User: A binder for a PaaI family thioesterase has to grip a site made largely of strands and loops, where small nonpolar side chains lie among charged and polar ones. How can a nanobody cover the nonpolar patches while satisfying the polar groups around them?

The target is: MTERTTGPVSEVRSKTLEYRAPERDAKAVFSRSGIEQLRAMAAGEAADPPISSHVGLRVASVEEGDVVMTAEPDESHYNPIGSVHGGFFATVLDSVCGCAVHSTLPAGVGYTTLELKVSFLRPVTAETGTVTAHGWVTKGGRNAAFVEADLRDADGQVLATASSTCLIVRPDSGR

The starting nanobody is: DVQLQASGGGSVQAGGSLRLSCVASQNISDFFAVGWYRQVPGSQRERVALIVDKLIFYAGSVEGRFTISRDNAKNSIYLQMNNLKPEDSAVYYCRAGDRKSYWGQGTQVTVSS

Model: We can follow that round by round, comparing each variant with the parent, the best design so far. All structures and binding outcomes here are computed predictions, not measurements. Numbering runs sequentially along each chain and follows no antibody scheme.

User: How would G97H change the binder's engagement with the target?

Model: It is predicted to strengthen engagement greatly. G97, in CDR3, has no steady contact, whereas histidine rests against target A42. Binder L50 also gains contact with target V68. The ring plausibly fills space that glycine leaves empty. This variant becomes the parent.

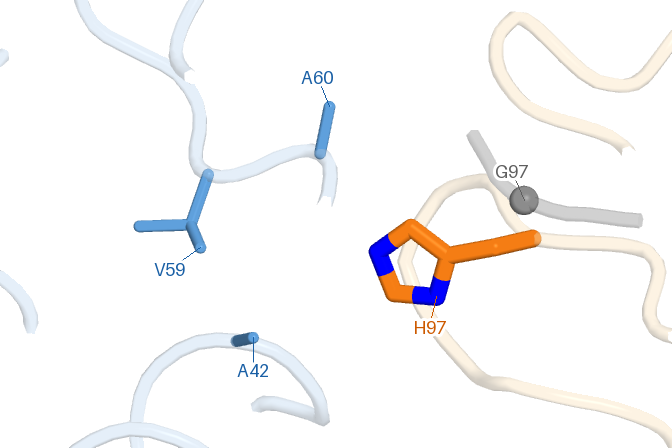
G97H is shown near target A42, V59 and A60, with the old side chain gray, the new one orange and target residues blue. The close-ups each come from a single predicted structure, whose polar contacts are dashed; the description keeps to bonds found in a majority of the models.

User: Is L55F a neutral change as far as binding goes?

Model: No, it is predicted to be detrimental. Both residues at this CDR2 position touch target T132 and R152, but with phenylalanine, binder F57 loses target V68 and T132. The bulkier ring may displace its neighbor. L55 stays.

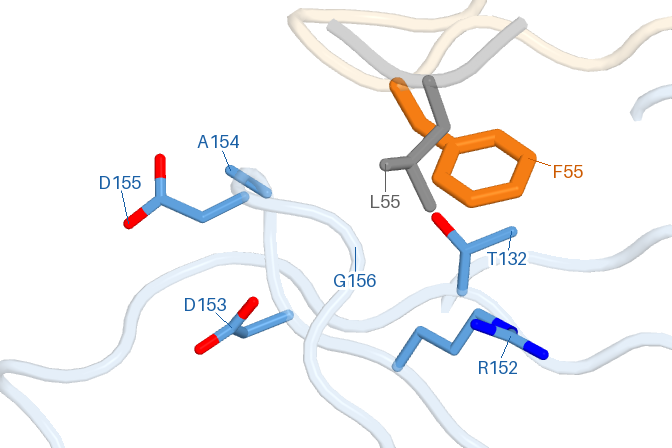
L55F is shown with target T132, R152 and A154.

User: Does F32Y cost us anything in binding?

Model: Yes, predicted binding drops. F32, in CDR1, lies against target R58, A60 and T70, and tyrosine loses A60. The added hydroxyl may shift the ring away from that small side chain. The parent is unchanged.

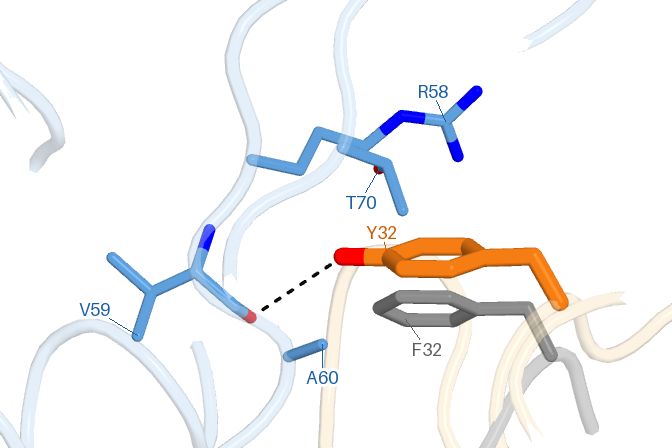
F32Y is shown with target R58, A60 and T70.

User: What is the expected outcome of L50I+L55V relative to the parent?

Model: Binding is likely impaired. In CDR2, L50 sits against target S61 and V68, which isoleucine only grazes. V55 keeps target T132 but trades R152 for A154, and binder D98 gains a backbone hydrogen bond with target R58. Branching near the backbone may cost reach, though neither substitution can be blamed alone. Both are dropped.

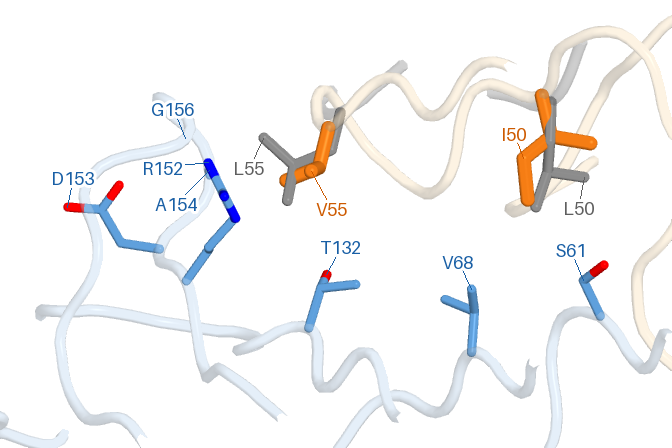
L50I+L55V is shown with target S61, V68, T132, R152 and A154.

User: After F57H, how well does this binder bind?

Model: Less well, by prediction. F57, in CDR2, covers target V68, T132 and H134. Histidine loses T132, although binder Y37 gains a hydrogen bond to target S61 and contact with target E63. A smaller, more polar ring probably suits this partly nonpolar patch less well, and F57 stays.

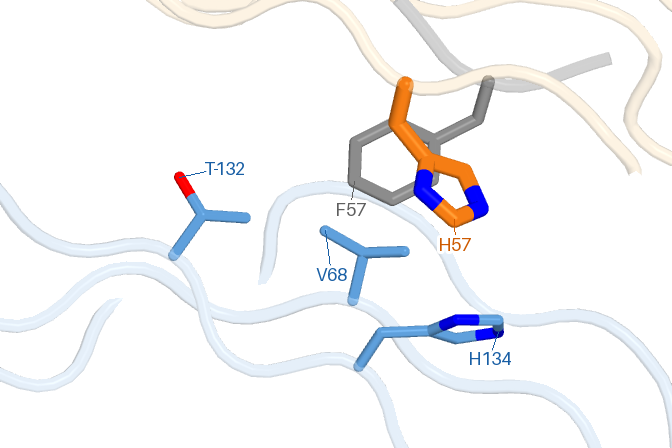
F57H is shown with target V68, T132 and H134.

User: How would F57Y change engagement?

Model: It leaves predicted engagement about the same. Like phenylalanine, tyrosine meets target V68, T132 and H134, suggesting that the six-membered ring does the work and the hydroxyl is tolerated. The parent keeps F57.

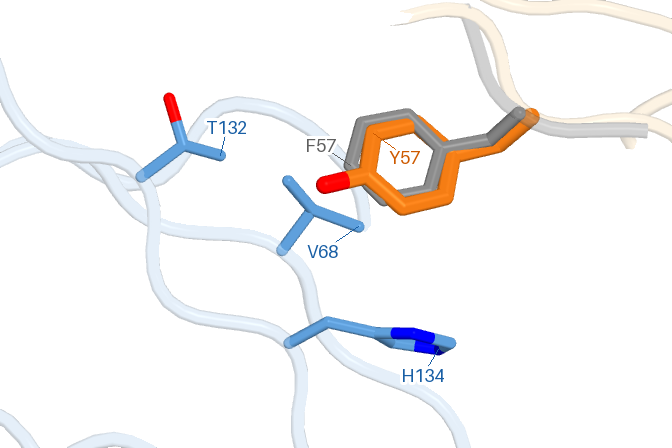
F57Y is shown with target V68, T132 and H134.

User: Is F32N+D53T neutral for binding?

Model: No, it is modelled as beneficial. N32 gives up the ring's packing and only brushes target T70. In CDR2, T53 settles against target T130 and A154, which aspartate hardly reaches. Binder V52 gains target T132, binder R99 moves against target R58 despite their like charges, and binder L50 loses its packing against target V68. Uncharged threonine may suit those loop residues better, but its share is not isolated. Both substitutions carry forward.

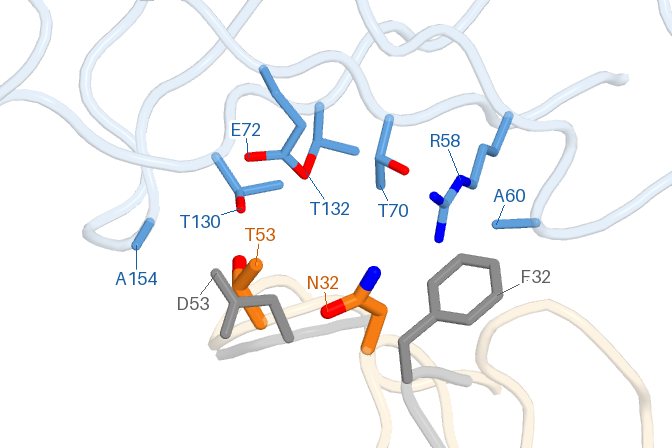
F32N+D53T is shown with target R58, A60, T70, T130 and A154.

User: Does V52I+H97A cost us any binding?

Model: Yes, the predicted loss is large. H97 touches target A42 and hydrogen-bonds to the backbone of target V59, while alanine has no steady contact. In CDR2, I52 adds target V68 and T70 to valine's contact with T132. Binder T53 and K54 gain hydrogen bonds to the backbone of target A154, as does binder S101 to that of target A42, while T53 leaves target T130. Losing histidine plausibly outweighs the gains, though isoleucine may contribute to the loss. Neither is kept.

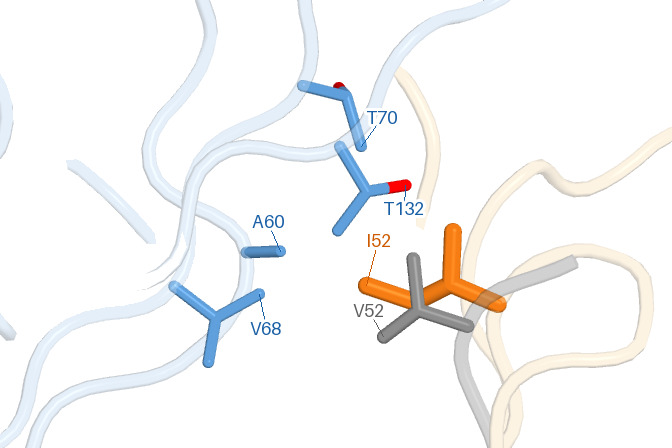
V52I is shown with target A60, V68, T70 and T132.

User: What outcome is expected for R99Y against the parent?

Model: Binding is expected to be impaired. Tyrosine at this CDR3 position keeps the contact with target R58 and removes a close pairing of positive charges. That looks helpful, so these contacts do not explain the result. R99 stays.

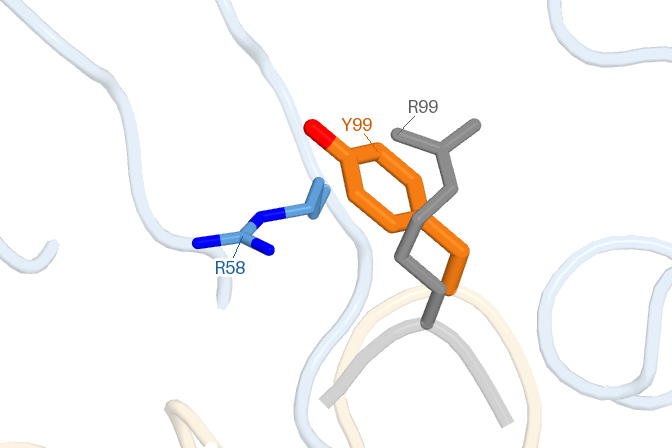
R99Y is shown with target R58.

User: After F57P+D98K, how well does it bind?

Model: Far less well, by prediction. In the parent, F57 lies on target V68 and H134, and CDR3 residue D98 skims target R58. The variant cannot be placed reliably, so its contacts are unknown. Proline removes the aromatic ring and may distort the backbone, while lysine may repel target R58. Both are discarded.

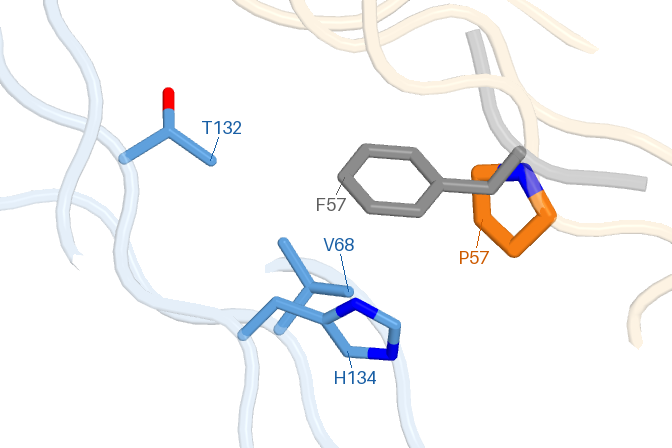
F57P is shown with target V68, T132 and H134.

User: How would L55Y change engagement?

Model: It sharply weakens predicted engagement. Leucine touches target T132 and R152. Tyrosine keeps R152 and even hydrogen-bonds to it, but loses T132. Together with L55F, this suggests that aromatic rings fit poorly here. L55 remains.

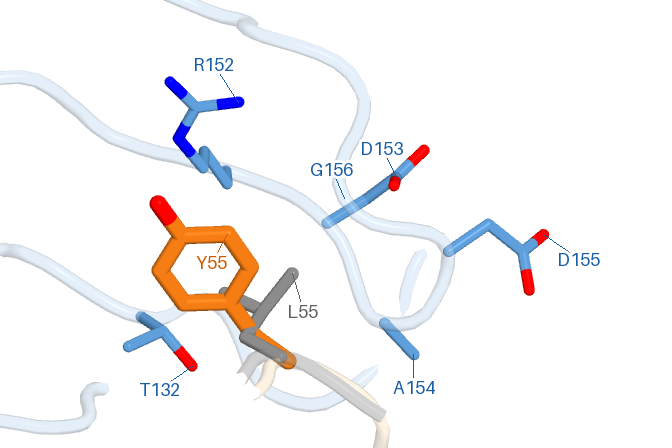
L55Y is shown with target T132, R152 and A154.

User: Is N32Q+K100R a neutral change?

Model: No, it is predicted to be beneficial. Where asparagine only brushes target T70, glutamine hydrogen-bonds to T70 and the backbone of target R58, and rests against target R58 and A60. In CDR3, both K100 and R100 merely graze target A42 and A43. Glutamine's extra methylene seems the likelier cause, since it extends the amide's reach, though it is not tested alone. Both enter the parent.

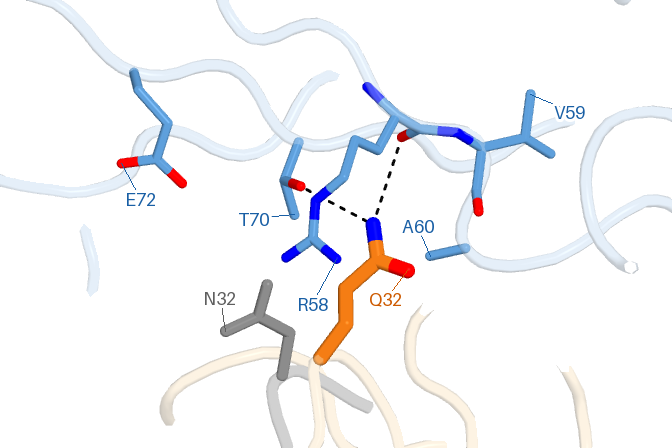
N32Q is shown with target R58, A60 and T70.

User: Does Q32S+L50I cost us anything?

Model: Yes, computed binding falls. Serine loses all of glutamine's steady contacts, probably because it is too short. L50 lightly touches target S61 and V68, and isoleucine only S61. Binder V52 gains target A60 and V68, but binder T53 loses target A154, and the salt bridge from binder D98 to target R58 breaks. Either substitution could contribute, and neither is kept.

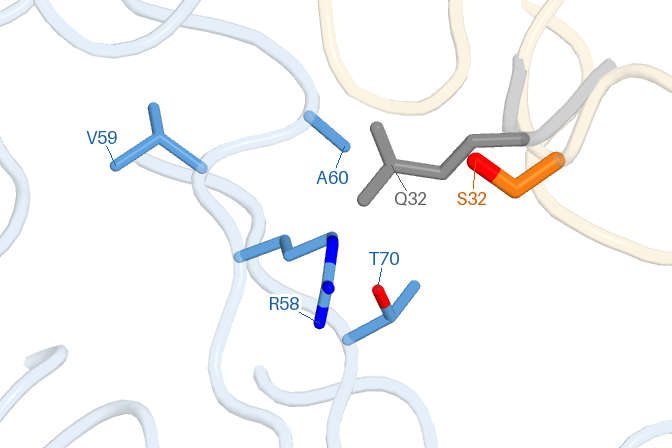
Q32S is shown with target R58, A60 and T70.

User: What is the expected outcome of L50F relative to the parent?

Model: Binding is predicted to be impaired. Phenylalanine presses against target S61 and V68, which leucine only skims in this parent. The fuller contact does not account for the decline. L50 stays.

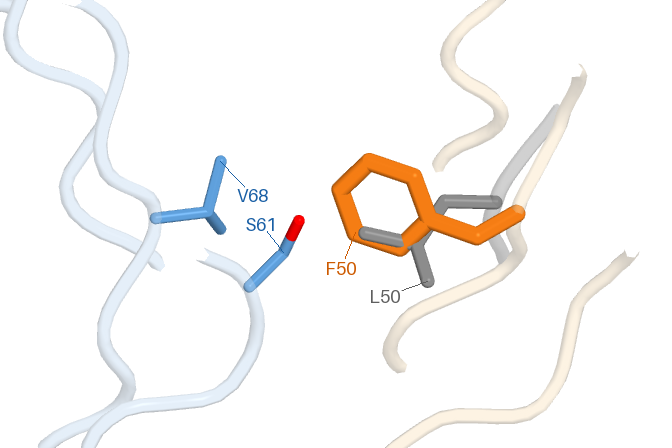
L50F is shown with target S61 and V68.

User: After R95G, how well does it bind?

Model: It is expected to bind far less well. R95, in CDR3, hydrogen-bonds to the backbone of target A60, and glycine makes no lasting contact. Binder R47 and L50 gain packing against target S61, and binder S101 against target A43, without compensating. Arginine probably anchors the loop, which glycine may also loosen. R95 is retained.

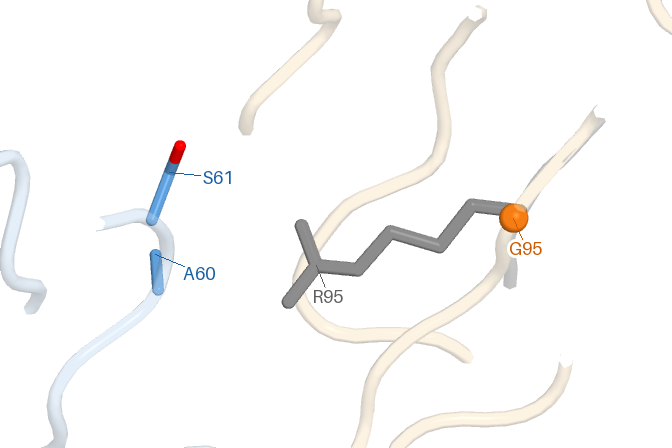
R95G is shown with target A60 and S61.

User: Which design is best overall?

Model: It carries F32Q+D53T+G97H+K100R, with position 32 reached by way of asparagine. It is predicted to bind far better than the start, and its interface is modelled with confidence.

Its sequence is: DVQLQASGGGSVQAGGSLRLSCVASQNISDFQAVGWYRQVPGSQRERVALIVTKLIFYAGSVEGRFTISRDNAKNSIYLQMNNLKPEDSAVYYCRAHDRRSYWGQGTQVTVSS

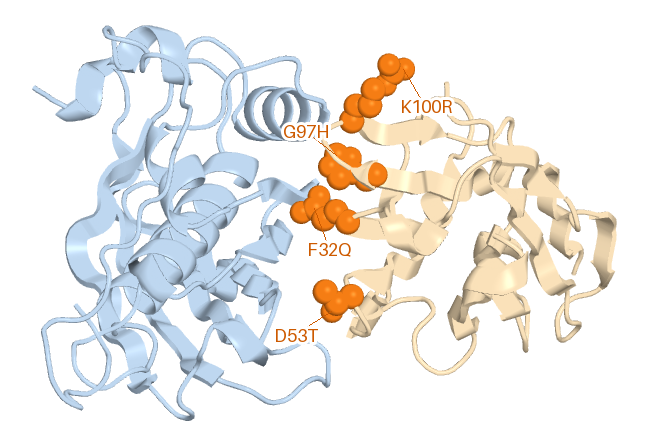
The whole final complex is shown with the target pale blue, the binder pale orange and side chains that differ from the start as orange spheres.

User: What does this target want from a binder?

Model: The predictions favor polar side chains long enough to reach the target's backbone. Binder Q32 bonds to it at R58, binder R95 at A60, and binder H97 at A42 and V59. In CDR2 they favor well-sized packing groups: phenylalanine or tyrosine at 57 over target V68, T132 and H134, leucine at 55 against target T132 and R152, and probably threonine at 53. Leucine also fares best at 50, despite its light contact.

Salt bridges complete the modelled interface, joining binder R47, K54, D98 and R99 to target D66, D155, R58 and D48, respectively. Of these binder residues, only R99 is varied alone, and it outperforms tyrosine.

The predictions argue against aromatic rings at binder positions 50 and 55, tyrosine at 32, histidine at 57 and glycine at 95. Paired substitutions also cast doubt on binder S32, I50, V55, P57, A97 and K98. Added contact alone is a poor guide, since several variants gain packing or hydrogen bonds and are still predicted to bind less well.